Target, an AlpA family phage regulatory protein from Alphaproteobacteria: MPQRNNGEAPMRKLKRFNDLKADKVVGNWPQLKRLVEKHNFPPGRMLGDNTRVWFEDEVDEWLESRPLAVKRAQASGGAGGEA

Starting antibody Fv: VH: QVQLVQSGAEVKKPGSSVKVSCKASGGSITKYAIGWVRQAPGQGLEWVGSVIPILGSANYARKFQGRVTITADKSSNIAYMELTSLRFEDTAVYYCARSEIDLSDSDFSLELRWMDVWGQGTTVTVSS VL: QSALTQPPSASGSPGQSVTISCTGTYNDVDLLNSISWYQQHAGKVPKLMIFEVSKRPSGVPDRFSGSKSGNTASLTVSGLQAEDEADYYCSSIASKTLDWVFGGGTKLTVL

Here is the predicted structure of the unmutated complex.
Amino acid sequence: MPQRNNGEAPMRKLKRFNDLKADKVVGNWPQLKRLVEKHNFPPGRMLGDNTRVWFEDEVDEWLESRPLAVKRAQASGGAGGEA
Amino acid sequence: QVQLVQSGAEVKKPGSSVKVSCKASGGSITKYAIGWVRQAPGQGLEWVGSVIPILGSANYARKFQGRVTITADKSSNIAYMELTSLRFEDTAVYYCARSEIDLSDSDFSLELRWMDVWGQGTTVTVSS
Amino acid sequence: QSALTQPPSASGSPGQSVTISCTGTYNDVDLLNSISWYQQHAGKVPKLMIFEVSKRPSGVPDRFSGSKSGNTASLTVSGLQAEDEADYYCSSIASKTLDWVFGGGTKLTVL
Repeated sequence: MPQRNNGEAPMRKLKRFNDLKADKVVGNWPQLKRLVEKHNFPPGRMLGDNTRVWFEDEVDEWLESRPLAVKRAQASGGAGGEA
Repeated sequence: QVQLVQSGAEVKKPGSSVKVSCKASGGSITKYAIGWVRQAPGQGLEWVGSVIPILGSANYARKFQGRVTITADKSSNIAYMELTSLRFEDTAVYYCARSEIDLSDSDFSLELRWMDVWGQGTTVTVSS
Repeated sequence: QSALTQPPSASGSPGQSVTISCTGTYNDVDLLNSISWYQQHAGKVPKLMIFEVSKRPSGVPDRFSGSKSGNTASLTVSGLQAEDEADYYCSSIASKTLDWVFGGGTKLTVL
């Protein structure tokens, strides 16, 4: 029974929450919870008892599924701008 | 933090090709669009094309379609621009620049921003 | 031709204010909602001065300001100094095509 794929095992990179934060995928745990619950973000997997990890390829696939836009200036709602 | 370091100057003959590299350090290029912008002597900035590595897609200015290929190697953090069928008018400094991509907090779209980091430029001279 | 049009030159004396315009075409009003401005000294790489029409990155003096009205974005340099002599480019990314768009550039001379 083959134990290898084409003679090179694929190396799937793992990320932890702080890696997702550093990559600006999430800002905090409540935001991550919303992503998982409402936007099909991968829920992650437990590595042992205490560590949740995400496969980088699953996170990248999710990012790839996002609508693409250009960052816009927000309209001024402040003082005096209607002149 | 993030720096873009480009390959060295090139002198090429008309009809040949050039491939310029742009290596990102201090962060992954998968979260950015990498664009190529050139500047001929005494001229303004001119967009050549861009790659968005997370989407695996490239966009090219119409003027360069058919002669340019822009790619990214995510594992090495290197973007490339290859320009073929070189002409005298292709003599320019070629910059790579990144546009940061952020995930919107409101609708979780990927939002392209502005060009915040530029490479040092690669001079390409097309001469007989 | 660029979808963003700038005057080829502008000038002012030290201490004065100078405004550089960047006018979009009527067919692409979205370009002006994401305008950025770049400063380029001779022989140097471009530097981001303004993003999202009017915001300054850290380290850019507040005498550089951006605005827009109608079909025109503007960069204003107040308290003009000799080191402000440079080329200035407005730029945007087109939302439908993701093309990077640059104005033709404005050479600012400090008299």

The site combines a helical face, including the target's Leu35, Trp62 and Leu63, with an extended stretch from Arg66 to Ala73. The antibody's CDR-H3 loop covers that face and pairs backbone to backbone with the stretch. Numbering is sequential along each chain, and residues not marked heavy or light are the target's. Every structure and binding outcome here is predicted, and none is measured.

## Round 1: light 98

Q: What does phenylalanine in place of light Leu98, in CDR-L3, do?

A: It is predicted to bind more tightly and becomes the baseline. Leucine packs against Leu68 alone, while the ring also reaches Ala69 and Val70, probably covering this hydrophobic strand more fully.

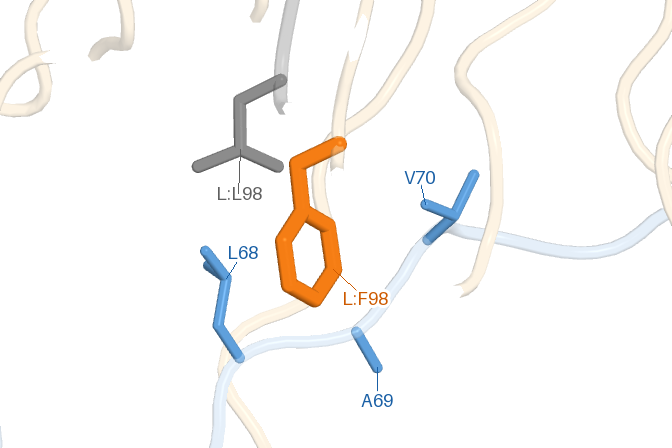
Phenylalanine in place of light Leu98 beside Leu68, Ala69 and Val70, with the old side chain gray, the new orange and the target's residues blue. In every panel, a dashed line is a polar contact in that particular model; a bond that most other predictions lack is treated as absent in the text.

## Round 2: heavy 109 and 113

Q: What about aspartate in place of heavy Ser109 and tyrosine in place of heavy Arg113, both in CDR-H3?

A: The pair comes out far behind in the prediction. The serine rests on Pro67 and the arginine grazes Lys71. A charge beside proline may be unwelcome, but the variant has no reliable placement to show this.

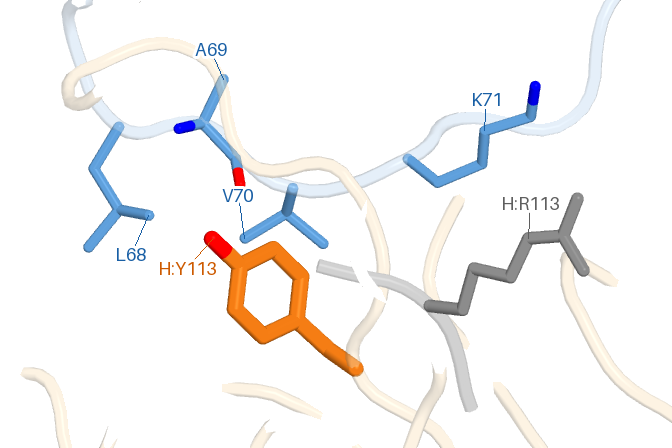
Tyrosine in place of heavy Arg113, overlaid on the baseline pose near Leu68 to Lys71.

## Round 3: heavy 108, light 34

Q: How does histidine in place of heavy Phe108 fare, with glutamine in place of light Ser34 in CDR-L1?

A: This is a far poorer predicted binder. The phenylalanine lies against Gln31, Leu35, His39 and Trp62, and the serine brushes Val70 and Lys71. The variant's position is too uncertain for contacts to explain the drop.

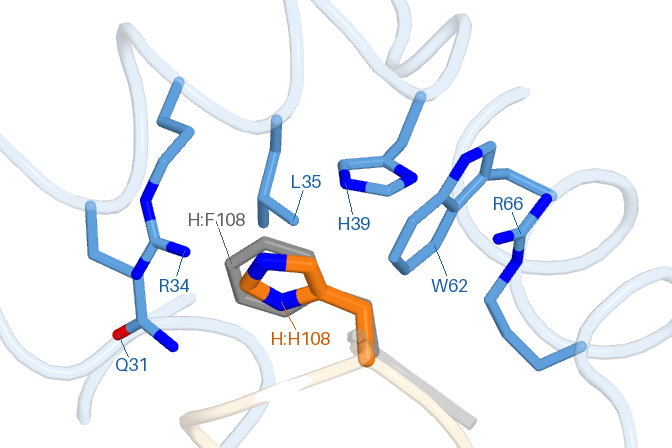
Histidine in place of heavy Phe108 near Gln31, Leu35, His39 and Trp62.

## Round 4: heavy 32 and 108

Q: And aspartate in place of heavy Tyr32, in CDR-H1, with glycine in place of heavy Phe108?

A: The design comes out ahead in the prediction, so both mutations stay. Neither residue at heavy 32 makes steady contact. Glycine gives up the ring's packing, while heavy Leu103 trades Val25 for Leu35. The loop may settle better, or the added negative charge may suit nearby Lys24.

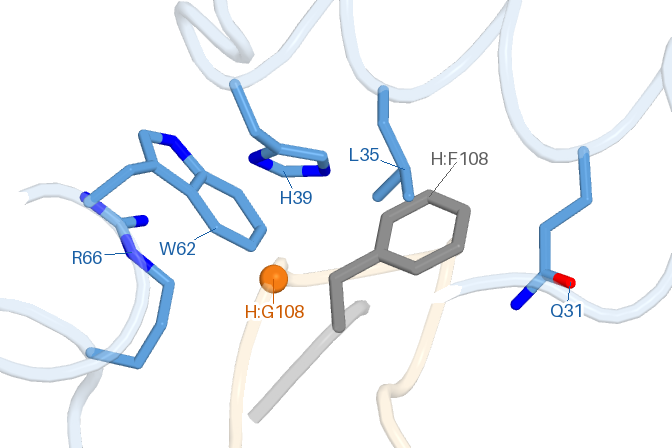
Glycine in place of heavy Phe108 near Gln31, Leu35, His39 and Trp62.

## Round 5: heavy 110 and 111

Q: What follows from valine in place of heavy Leu110 and threonine in place of heavy Glu111?

A: Predicted binding is much weaker. Valine keeps the backbone hydrogen bonds to Pro67 and Ala69. Threonine packs on Ala69 and Val70 but loses glutamate's salt bridge to Lys71, and heavy Asp102 loses its own. Either the lost charge pairs or the two beta-branched side chains could be responsible.

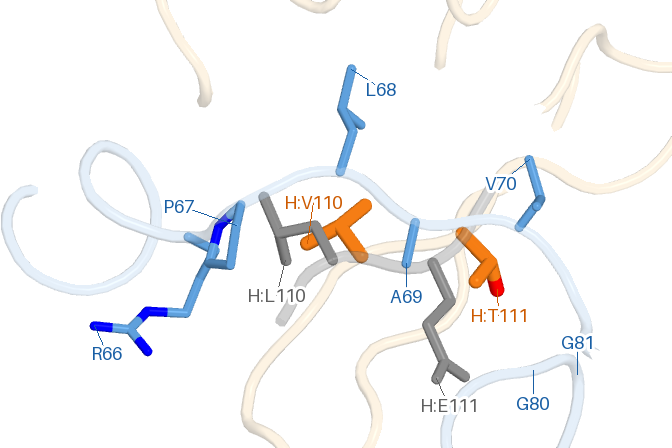
Valine in place of heavy Leu110 and threonine in place of heavy Glu111 along Arg66 to Val70.

## Round 6: heavy 103 and 112

Q: Where does glutamine in place of heavy Leu103 lead, with isoleucine in place of heavy Leu112?

A: It leads to a poorer predicted binder. Glutamine hydrogen-bonds to Val25's backbone and keeps Trp62, but drops leucine's packing on Leu35 and Arg66. Isoleucine preserves the backbone pairing and adds Leu68. A polar amide in a largely hydrophobic patch is the likelier cost.

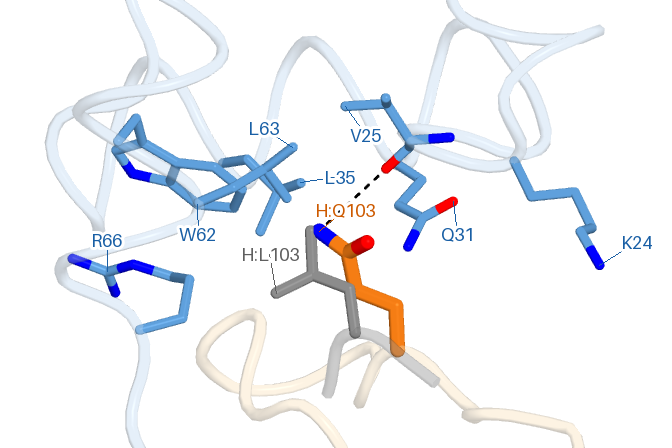
Glutamine in place of heavy Leu103 among Val25, Leu35, Trp62 and Arg66.

## Round 7: heavy 110

Q: What does isoleucine in place of heavy Leu110 do alone?

A: It is predicted to bind more weakly. Like valine, it keeps Arg66 and the backbone bonds and adds Leu68, so lost contacts are no explanation. Both replacements branch next to the backbone, which may fit less comfortably here.

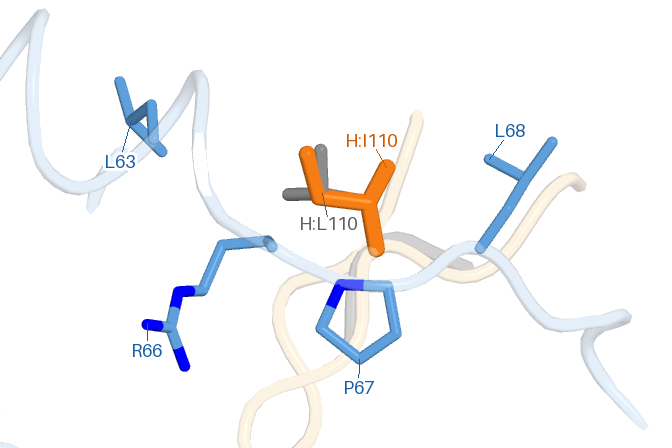
Isoleucine in place of heavy Leu110 beside Leu63, Arg66, Pro67 and Leu68.

## Round 8: heavy 103, light 31

Q: How about phenylalanine in place of heavy Leu103 and lysine in place of light Leu31?

A: The pair falls behind in the prediction. The ring gains Val25 and Leu63 but loses Leu35 and a backbone bond to Gln31, suggesting that shape matters as well as hydrophobicity. Lysine, like the leucine before it, only skims Arg72, whose charge may repel it.

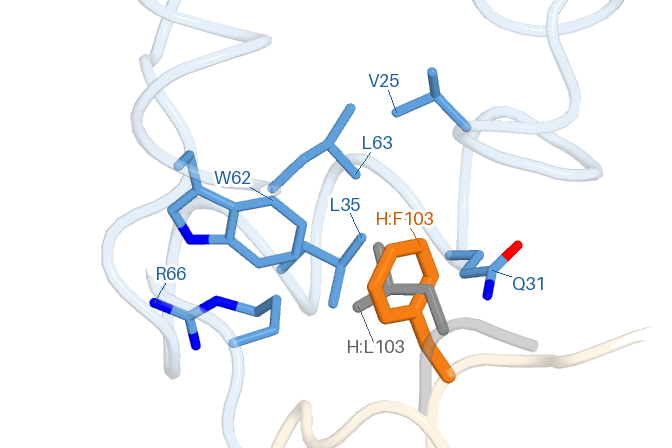
Phenylalanine in place of heavy Leu103 among Val25, Leu35, Trp62 and Leu63.

## Round 9: heavy 109

Q: What happens with glycine in place of heavy Ser109?

A: Predicted binding weakens. Serine's packing on Pro67 dwindles to a light touch, and heavy Leu112 loses its backbone bond to Lys71. Having no side chain probably leaves this part of the loop less well anchored.

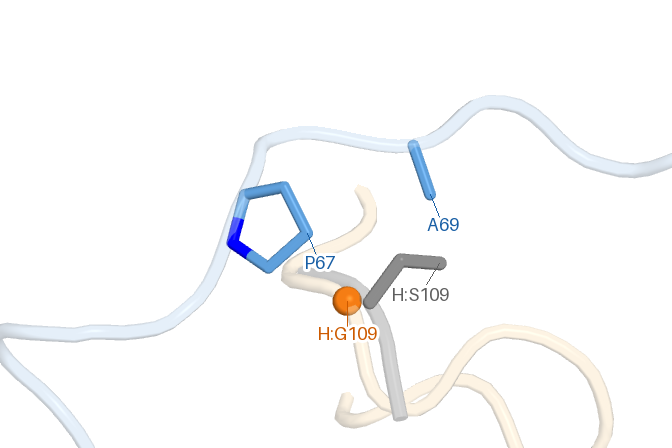
Glycine in place of heavy Ser109 near Pro67 and Ala69.

## Round 10: heavy 113, light 34

Q: What comes of methionine in place of heavy Arg113 and tryptophan in place of light Ser34?

A: A poorer predicted binder results. Methionine loses arginine's faint contact with Lys71. Tryptophan trades serine's hydrogen bond to Arg72 for one to Lys71's backbone and packs along Lys71 to Ala73. Light Asp30 and light Asn33 lose their backbone bonds to that stretch, perhaps crowded out.

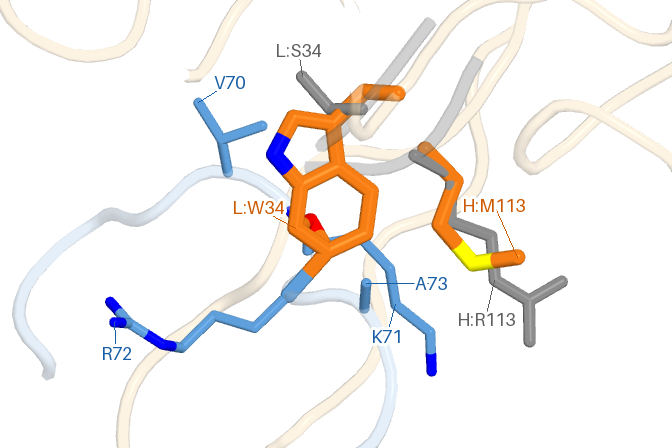
Tryptophan in place of light Ser34 and methionine in place of heavy Arg113 near Val70 to Ala73.

## Round 11: heavy 104

Q: What is the effect of phenylalanine in place of heavy Ser104?

A: It comes out behind in the prediction. Serine hardly meets Leu35, whereas the ring packs on Ala69 and Val70 in a shifted complex. Heavy Asp105 loses its bond to His39 and heavy Asp102 its bridge to Lys71, so the new packing seems to cost more than it brings.

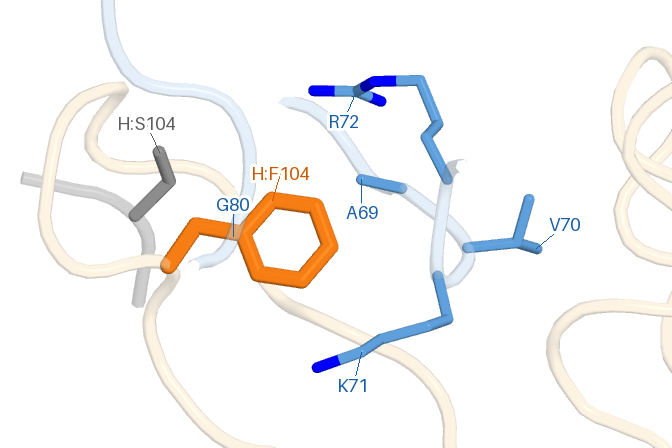
Phenylalanine in place of heavy Ser104 near Ala69 to Arg72.

## Round 12: heavy 55 and 109

Q: And alanine in place of heavy Leu55, in CDR-H2, with glycine in place of heavy Ser109?

A: Together they are predicted to bind more weakly. Packing on Glu64 and Pro67, respectively, fades with the shorter side chains. Since this glycine also falls behind alone, alanine's share is unclear.

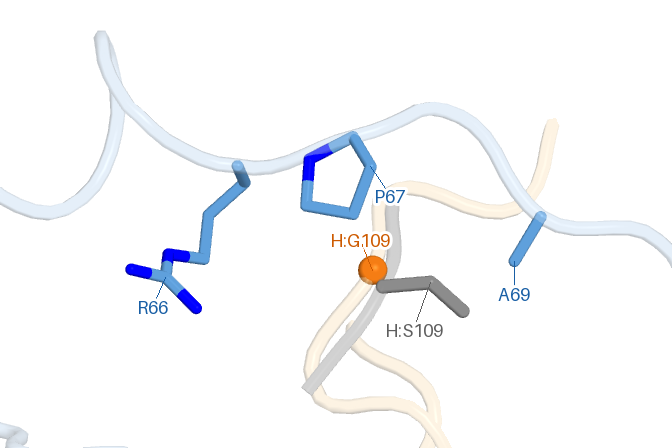
Glycine in place of heavy Ser109 near Arg66, Pro67 and Ala69.

## Round 13: heavy 103 and 107

Q: How does tyrosine in place of heavy Leu103 do, with lysine in place of heavy Asp107?

A: The variant is a poorer predicted binder. Of leucine's partners, tyrosine keeps only Trp62, and heavy 107 just grazes His39 with either charge. Every replacement at heavy 103 loses Leu35, a plausible shared cause, though none is tested alone.

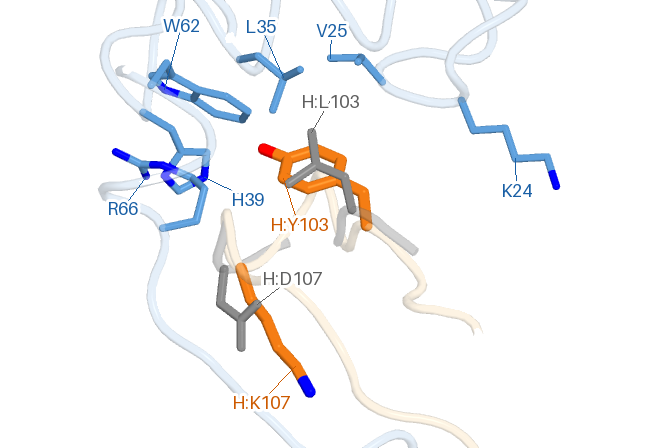
Tyrosine in place of heavy Leu103 and lysine in place of heavy Asp107 near Leu35, His39 and Trp62.

## Round 14: heavy 31 and 109

Q: What about leucine in place of heavy Lys31 and alanine in place of heavy Ser109?

A: The pair is predicted to bind more tightly and forms the new baseline. Leucine keeps Val25, lets go of Leu63 and removes a positive charge near Lys24. Alanine still rests on Pro67, where a methyl group may suit the nonpolar ring. Either mutation could supply the gain.

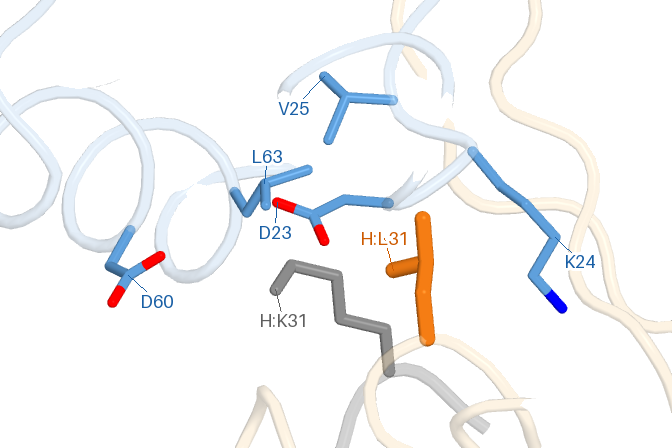
Leucine in place of heavy Lys31 near Lys24, Val25 and Leu63.

## Round 15: heavy 109, light 98

Q: What follows from leucine in place of heavy Ala109 and alanine in place of light Phe98?

A: This design comes out behind in the prediction. Leucine adds Ala69 to the Pro67 contact, but alanine scarcely reaches Leu68 and leaves Ala69 and Val70. Given round 1, losing the ring probably matters.

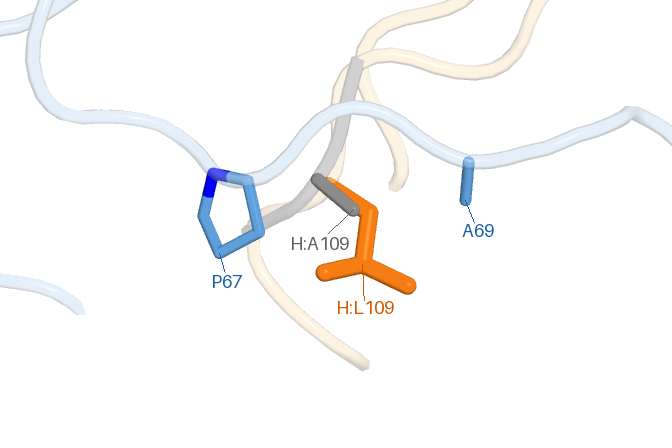
Leucine in place of heavy Ala109 beside Pro67 and Ala69.

## Round 16: heavy 109, light 93

Q: And leucine in place of heavy Ala109 with arginine in place of light Ile93, in CDR-L3?

A: Predicted binding is far weaker, with no dependable placement. In the baseline, alanine meets Pro67 and isoleucine meets Val70. Arginine brings a positive charge to a hydrophobic spot near Lys71 and Arg72, a plausible but unconfirmed cause.

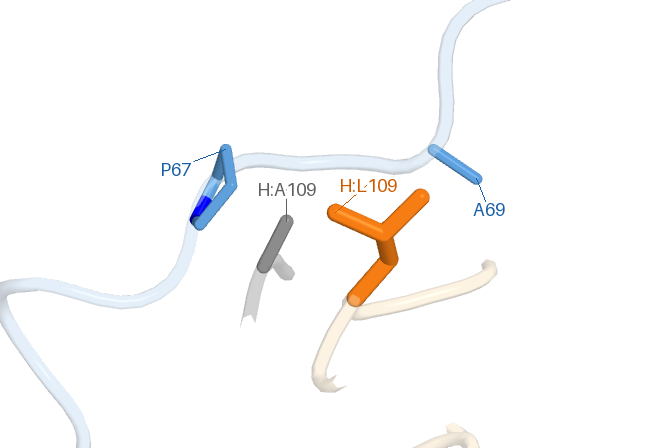
Leucine in place of heavy Ala109 near Pro67 and Ala69.

## Round 17: heavy 111 and 113

Q: What do tyrosine in place of heavy Glu111 and histidine in place of heavy Arg113 do?

A: They make a better predicted binder, and both are kept. Heavy 111 moves its packing from Lys71 to Ala69. Histidine lies against Lys71 as arginine does, probably with less repulsion. Heavy Lys74, in the framework, gains a salt bridge to Asp60. Heavy Asp102 loses its bridge to Lys71, so that loss alone is unlikely to explain earlier declines.

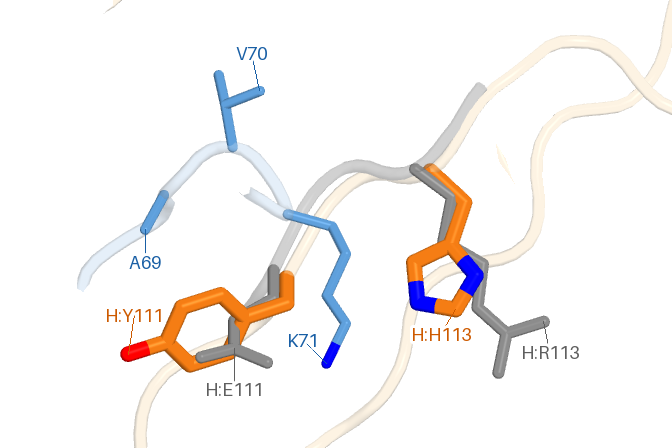
Tyrosine in place of heavy Glu111 and histidine in place of heavy Arg113 along Ala69 to Lys71.

## What the predictions favor

The round 17 design is the best overall, with a confidently modelled interface and much tighter predicted binding than the start. It carries heavy Leu31, Asp32, Gly108, Ala109, Tyr111 and His113, plus light Phe98.

Final sequence: VH: QVQLVQSGAEVKKPGSSVKVSCKASGGSITLDAIGWVRQAPGQGLEWVGSVIPILGSANYARKFQGRVTITADKSSNIAYMELTSLRFEDTAVYYCARSEIDLSDSDGALYLHWMDVWGQGTTVTVSS VL: QSALTQPPSASGSPGQSVTISCTGTYNDVDLLNSISWYQQHAGKVPKLMIFEVSKRPSGVPDRFSGSKSGNTASLTVSGLQAEDEADYYCSSIASKTFDWVFGGGTKLTVL

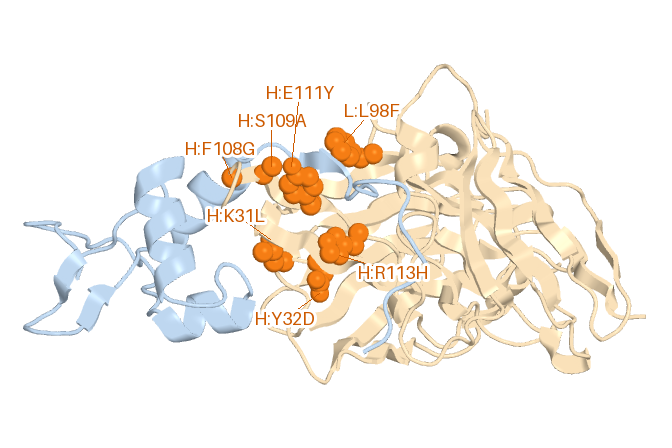
The final complex, with the target pale blue, the binder pale orange and side chains that differ from the start as orange spheres.

The predictions favor backbone pairing of heavy 110 and 112 with Pro67, Ala69 and Lys71, preferably with leucine at heavy 110. Around it, they favor an aromatic ring at light 98 over Leu68 to Val70, a hydrophobic light 93 on Val70, and a small side chain at heavy 109 against Pro67. Leucine at heavy 103 suits Val25, Leu35 and Trp62, while heavy Asp32 and heavy Glu100 offer negative charge to Lys24. Heavy Tyr111 and heavy His113 are supported only as a pair.

The predictions discourage beta-branching at heavy 110, glycine at heavy 109 and a large ring at heavy 104. With less certainty, they also discourage polar or aromatic residues at heavy 103, bulk at light 34 and added positive charge near Lys71 and Arg72.